# Mutating a minibinder against yeast TFIIE alpha

The target was the HTH TFE/IIEalpha-type domain of transcription initiation factor IIE subunit alpha from Saccharomyces cerevisiae.

Target sequence: VKNLLKFVVRGFYGGSFVLVLDAILFHSVLAEDDLKQLLSINKTELGPLIARLRSDRLISIHKQREYPPNSKSVERVYYYVKYPHAIDAIK

Starting minibinder: HREISVNAFRDDGLKIFIALVDGEPRGAGMGRTMEEYVDRNASKLLDLSPEEREELKALMREEAEELEAAAN

Predicted starting complex, target first:
Amino acid sequence: VKNLLKFVVRGFYGGSFVLVLDAILFHSVLAEDDLKQLLSINKTELGPLIARLRSDRLISIHKQREYPPNSKSVERVYYYVKYPHAIDAIK
Amino acid sequence: HREISVNAFRDDGLKIFIALVDGEPRGAGMGRTMEEYVDRNASKLLDLSPEEREELKALMREEAEELEAAAN
């Protein structure tokens, strides 16, 4: 399933989208800040990529309020892929 | 001593787990069965001590049981 998704994304979306999707698939669930660091891109570059992948139902988003011990609570954004939805999206 | 916690949620029958060390996400996983994905996800956190790894596994099992109970 993972290899099929990457093949389809490469064919329809281009290389930048493949990198984003591949990172999310490799880590299962990936925080937005970690994704930006991993790919060495900023929010302005990441936003359009995420928006398109989400619009096509290839990825899903979860927002979670978290409570680091040294700071105020933060809201973190997590990206993940639900394979049944992603399979339907590439039909 | 580092503090380990787990945030878990369900989406369309899939259980998703995020493991946090000192409030920072350090690993995550998903699956429909607890046993297979708990062991796999716990082994992905590279710098946990054996004690911390067992603590993570216990937290993941506890969260998965709570998710299953809430689904009923």
């Amino acid at each position: 399933v993972k290899n099929l998704l990457k093949f389809v994304v490469r064919g329809f979306y281009g290389g930048s989208f493949v990198l984003v999707l591949d990172a999310i698939l490799f880590h299962s669930v990936l925080a937005e800040d970690d994704l930006k660091q991993l790919l060495s891109i900023n929010k302005t570059e990441l936003g359009p990529l995420i928006a398109r992948l989400r619009s096509d139902r290839l990825i899903s988003i979860h927002k979670q309020r978290e409570y680091p011990p040294n700071s105020k609570s933060v809201e973190r954004v997590y990206y993940y892929v639900k394979y049944p939805h992603a399979i339907d999206a590439i039909k | 001593h580092r503090e380990i916690s787990v945030n878990a949620f369900r989406d369309d029958g899939l259980k998703i787990f995020i493991a946090l060390v000192d409030g920072e996400p350090r690993g995550a996983g998903m699956g429909r069965t607890m046993e297979e994905y708990v062991d796999r996800n716990a082994s992905k956190l590279l710098d946990l001590s054996p004690e911390e790894r067992e603590e993570l596994k216990a937290l993941m099992r506890e969260e998965a049981e709570e998710l299953e109970a809430a689904a009923n």

All structures and mutation effects described here were computed, not measured.

## Design 1: E3->R/G13->D/E63->K

The E3->R/G13->D/E63->K variant was predicted to bind more strongly than the starting binder. In a binder loop, R3 rested against target P69, whereas E3 had made no lasting contact. Binder positions 13 and 63 stayed off the interface, but the binder's D12 gained a salt bridge to target K82. Either new contact may have helped, and all three mutations entered the baseline, the best design so far.

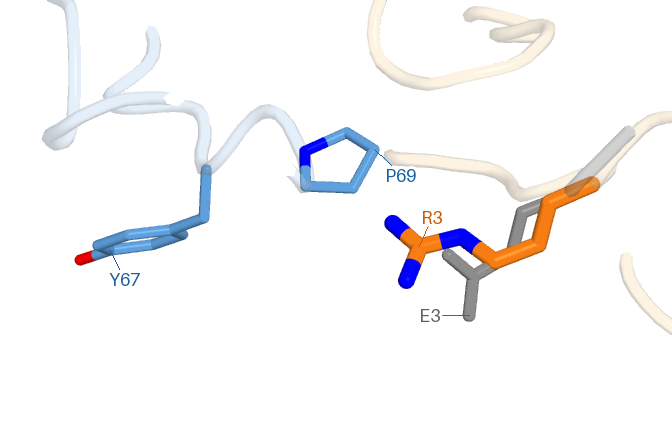
E3->R near target Y67 and P69, with the old side chain gray, the new one orange and target residues blue. Dashes in these pictures mark polar contacts in a single prediction; the discussion ignores those that don't recur across predictions.

## Design 2: M30->L

The M30->L change left predicted affinity about the same. On the binder's third strand, methionine had touched target S28 and Y80, while leucine touched S28 and V29. Binder L14 picked up target Y80, and R3 lost target P69. The exchanges apparently balanced, and the baseline kept methionine.

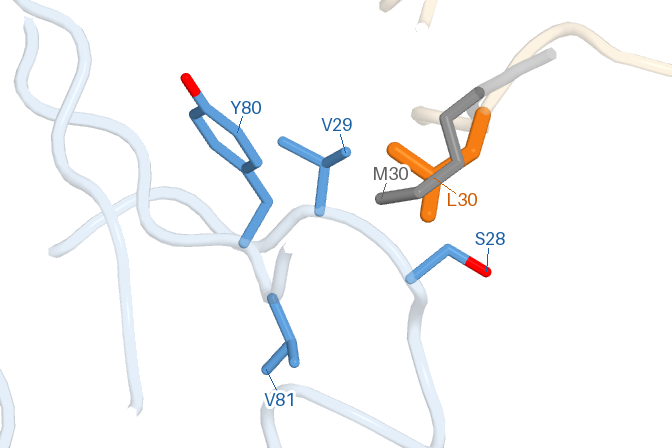
M30->L beside target S28, V29, Y80 and V81.

## Design 3: F9->I/I16->Y/A28->H

With F9->I/I16->Y/A28->H, the binder was expected to hold the target far less firmly. F9, on its first strand, had lain against target H62 and Y80, while I16 and A28, on the second and third strands, met target V29. No reliable pose emerged. Lost aromatic packing or crowding around that valine could have been responsible, and the mutations were dropped.

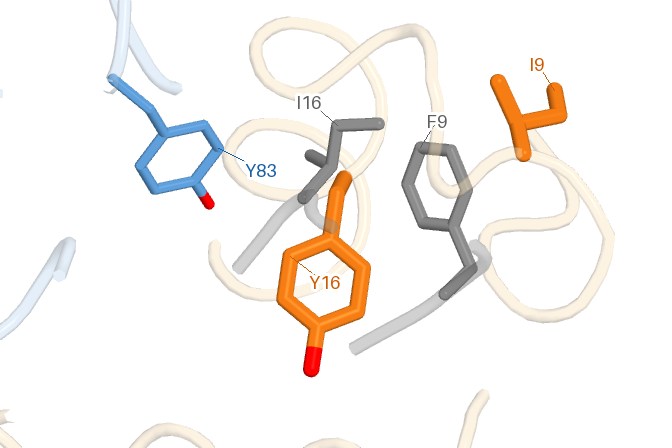
I16->Y and F9->I with target Y83, the old binder overlaid on the new pose.

## Design 4: Y37->L

When Y37->L was introduced into the baseline, predicted binding improved. Neither side chain at this site in the binder's first helix made steady contact with the target, and binder R3 lost target P69, so the contacts did not explain the gain. L37 was carried forward.

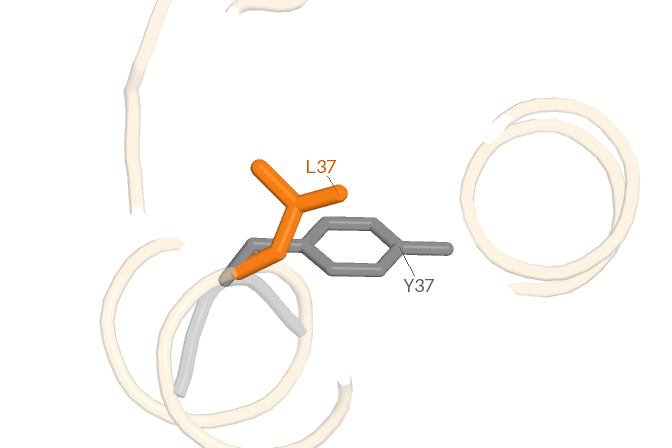
Y37->L, with no target residue near enough to draw.

## Design 5: K15->Y/G27->A/M30->L/E62->R

The computed verdict on K15->Y/G27->A/M30->L/E62->R was essentially unchanged binding. Of these binder positions, only 30 engaged the target, trading S28 for V29 while keeping Y80. Binder R3, L14 and I16 gained packing against target P69, K82 and Y80, respectively. The extra contacts brought no clear benefit, and the baseline stood.

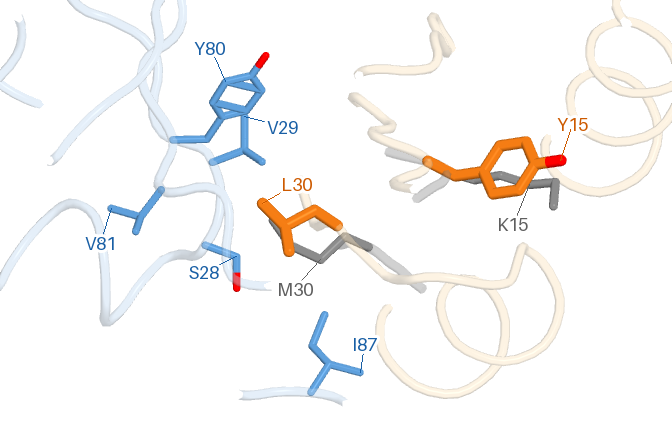
M30->L and K15->Y with target S28, V29, Y80, V81 and I87.

## Design 6: E24->R/M30->L/V38->I

The E24->R/M30->L/V38->I variant was predicted to bind far less strongly than the baseline. E24, on the binder's third strand, had formed a salt bridge with target R76, and arginine reversed its charge. V38, in the first helix, had no steady target contact but might have mattered to the fold. Without a dependable pose the cause remained open, and the set was discarded.

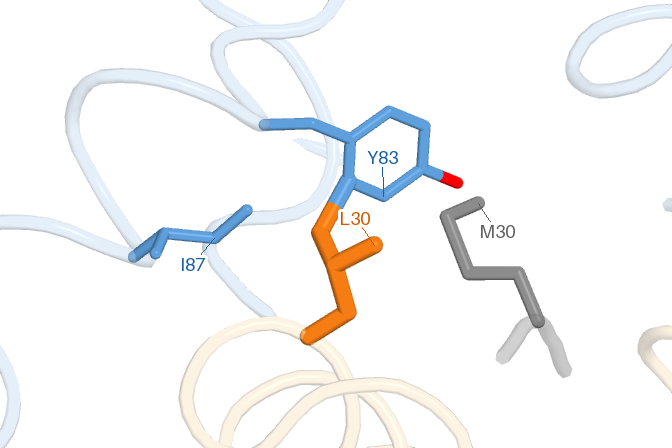
M30->L with target Y83 and I87, the old binder overlaid on the new pose.

## Design 7: M30->L

In the baseline containing L37, M30->L did not appreciably alter modelled affinity. Leucine kept methionine's contacts with target S28 and Y80, while binder R3 reached target P69 and I16 reached target Y80. The mutation was not adopted, but its neutrality suggested that it had not by itself caused the previous loss.

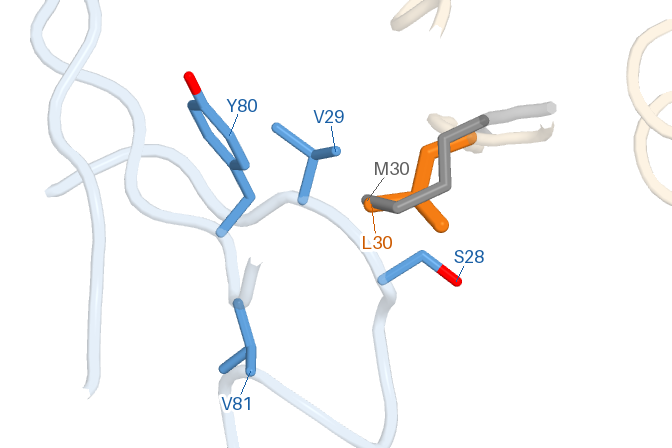
M30->L among target S28, V29, Y80 and V81.

## Design 8: L20->F/E36->A/L46->K

With L20->F/E36->A/L46->K, the binder's predicted hold was much weaker. L20, on its second strand, had leaned on target E66, whereas binder E36 and L46 had no lasting target contacts. The variant could not be placed confidently. The larger ring may have fitted poorly, or the other mutations may have disturbed the fold. None was retained.

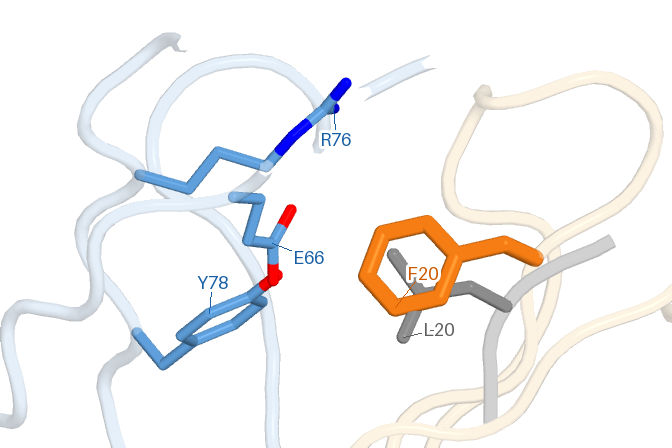
L20->F near target E66, R76 and Y78.

## Design 9: N7->L/G23->Y/E24->W/A28->M

Introducing N7->L/G23->Y/E24->W/A28->M greatly weakened predicted binding. N7, on the binder's first strand, had touched target Q64 and hydrogen-bonded to E66. The binder's G23 backbone and E24 side chain had both held target R76. Leucine could not supply asparagine's hydrogen bond, nor tryptophan the salt bridge, and methionine may have crowded target V29. No trustworthy pose tested these explanations, and the baseline remained.

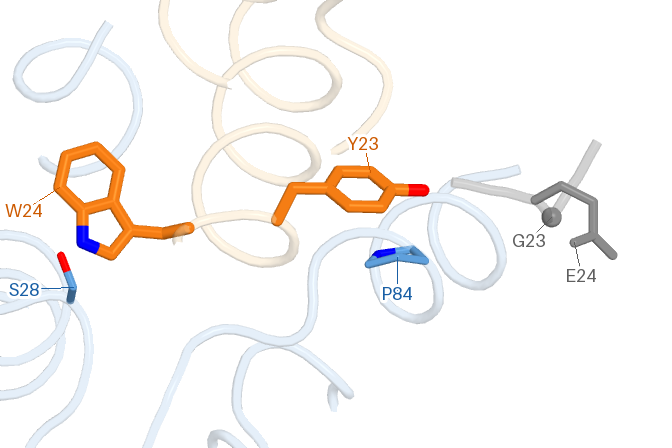
G23->Y and E24->W with target S28 and P84, the old binder overlaid on the new pose.

## Design 10: N7->T/I16->Y/E24->Y/K44->L

The prediction for N7->T/I16->Y/E24->Y/K44->L was sharply reduced binding. The first three mutations altered the binder's partners for target E66, V29 and R76, while its helical K44 had only grazed target S28. The pose became uncertain, plausibly through lost polar pairing or added bulk, and the set was rejected.

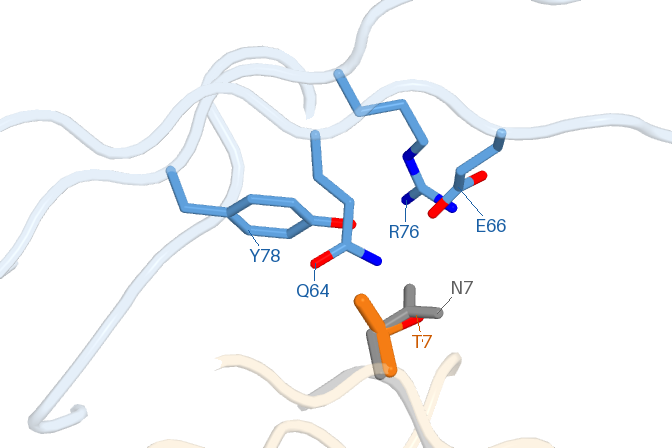
N7->T with target Q64, E66, R76 and Y78, the old binder overlaid on the new pose.

## Design 11: E24->R/G29->L/M30->L/L46->P

The E24->R/G29->L/M30->L/L46->P variant was predicted to bind more strongly than the baseline. Binder L30 kept target S28 but released Y80, which binder L14 now touched. Neither L29 nor the loop's P46 engaged the target steadily, and R24 replaced a salt bridge with a like charge near target R76, so the contacts hardly explained the gain.

Design 6 had shared E24->R/M30->L, suggesting that V38->I had been harmful there or that G29->L or L46->P compensated here. All four mutations joined the baseline.

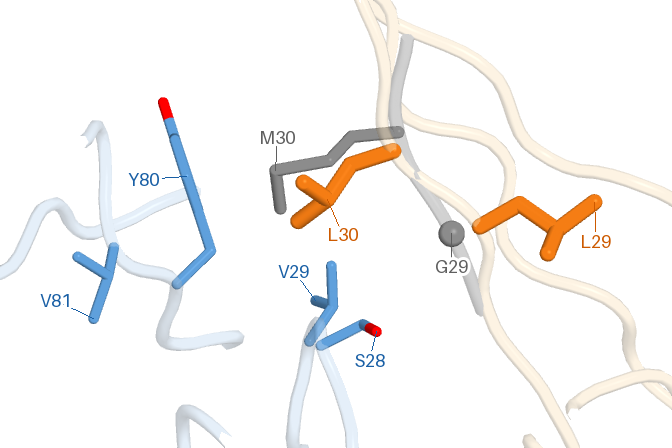
M30->L and G29->L beside target S28, V29, Y80 and V81.

## Design 12: F9->M

The F9->M change greatly decreased the binder's predicted affinity. Phenylalanine had packed against target H62 and Y80, and with methionine no convincing pose remained. This lone mutation suggested that a flexible hydrophobic chain could not replace a flat ring against those aromatic residues. F9 stayed.

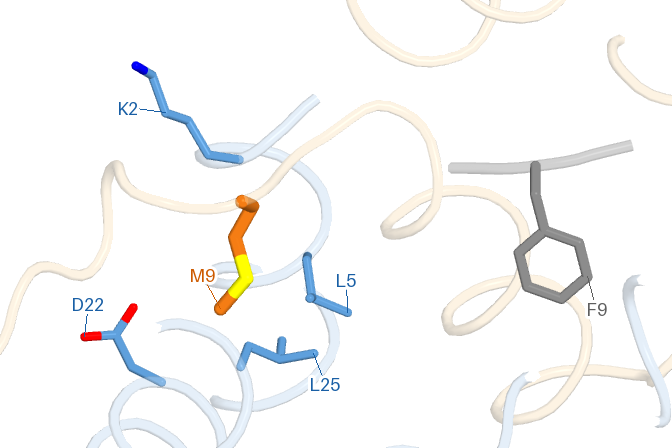
F9->M with target K2, L5, D22 and L25, the old binder overlaid on the new pose.

## Design 13: N7->K/I16->V/D22->F/A28->W

With N7->K/I16->V/D22->F/A28->W, the modelled binder held the target far less firmly. The mutations replaced the hydrogen-bond partner of target E66 and resized two side chains against target V29. The binder's loop residue D22 had merely brushed target P69. No reliable pose showed which mattered, and all were dropped.

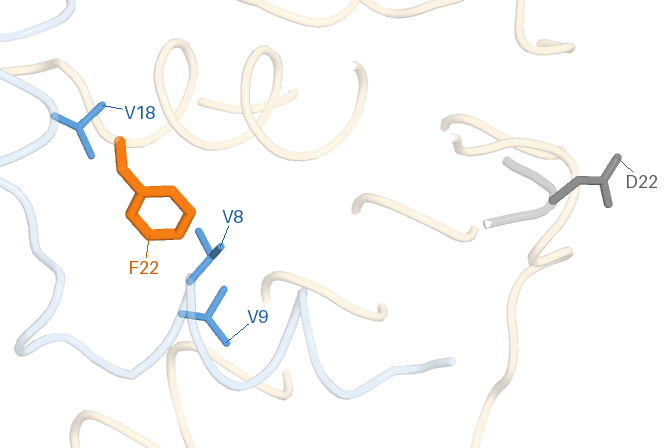
D22->F with target V8, V9 and V18, the old binder overlaid on the new pose.

## Design 14: R24->E/L30->Q/E65->A

When R24->E/L30->Q/E65->A was introduced, predicted binding weakened. The pose shifted, leaving binder E24 near the like-charged target D34 instead of restoring its salt bridge. Binder Q30 left target S28, hydrogen-bonded to the backbone of target V81 and Y83, and touched P84. Binder position 65 stayed off the interface.

Binder residues 12 to 14 gained contacts around target P84 and H85, but N7 lost its hydrogen bond to target E66, and D11 and D12 lost packing against target Y80 and K82, respectively. The losses apparently outweighed the gains, and the baseline was kept.

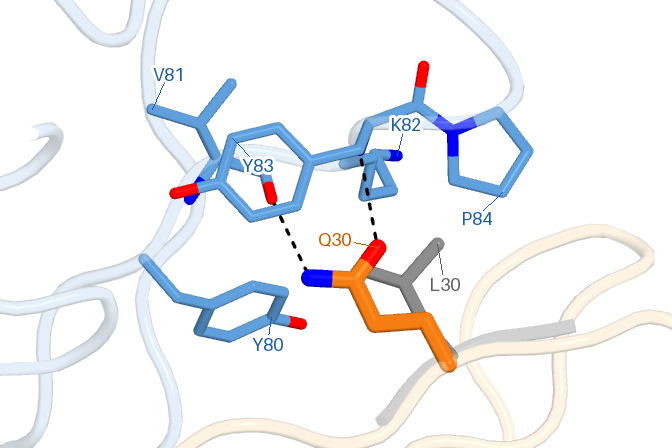
L30->Q with target Y80 through P84, the old binder overlaid on the new pose.

## Design 15: F9->I/D11->E/N41->Y

The computed verdict on F9->I/D11->E/N41->Y was greatly reduced binding. D11, on the binder's first strand, had hydrogen-bonded to target Y80 and formed a salt bridge with K82, while binder N41 had only skimmed target S28. No dependable pose survived. Losing the F9 ring might have sufficed, though the longer glutamate could also have misaligned the polar contacts. The mutations were not kept.

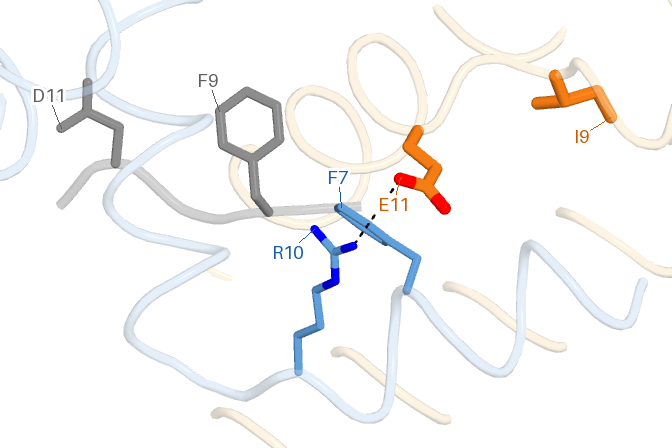
D11->E and F9->I with target F7 and R10, the old binder overlaid on the new pose.

## The final binder

Design 11 was the overall best, carrying E3->R/G13->D/E24->R/G29->L/M30->L/Y37->L/L46->P/E63->K. It was predicted to bind far better than the start, with moderate confidence in its interface.

Final sequence: HRRISVNAFRDDDLKIFIALVDGRPRGALLGRTMEELVDRNASKLPDLSPEEREELKALMREKAEELEAAAN

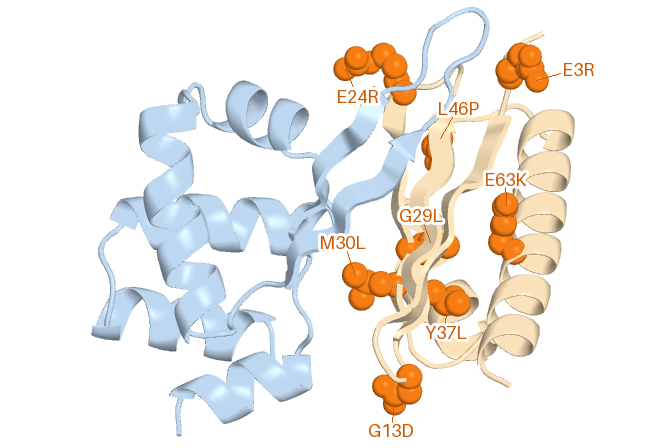
The final complex, with the target pale blue, the binder pale orange and side chains that differ from the start as orange spheres.

## What this target wants from a binder

The predictions favored a sheet presenting an aromatic F9 to target H62 and Y80, the clearest requirement. They also favored keeping hydrophobic I16 and I18 and a small A28 against target V29, with L20 against target E66. Polar anchors surrounded this packing: the binder's N7 amide met target E66, its acidic D11 and D12 met target K82, and its G23 backbone met target R76. Binder position 30 accepted methionine or leucine, and the salt bridge at 24 was dispensable in at least one combination.

The predictions argued against removing the F9 ring. Less certainly, because these changes came only in groups, they disfavored replacing N7 or I16, enlarging A28, or putting polar glutamine at 30.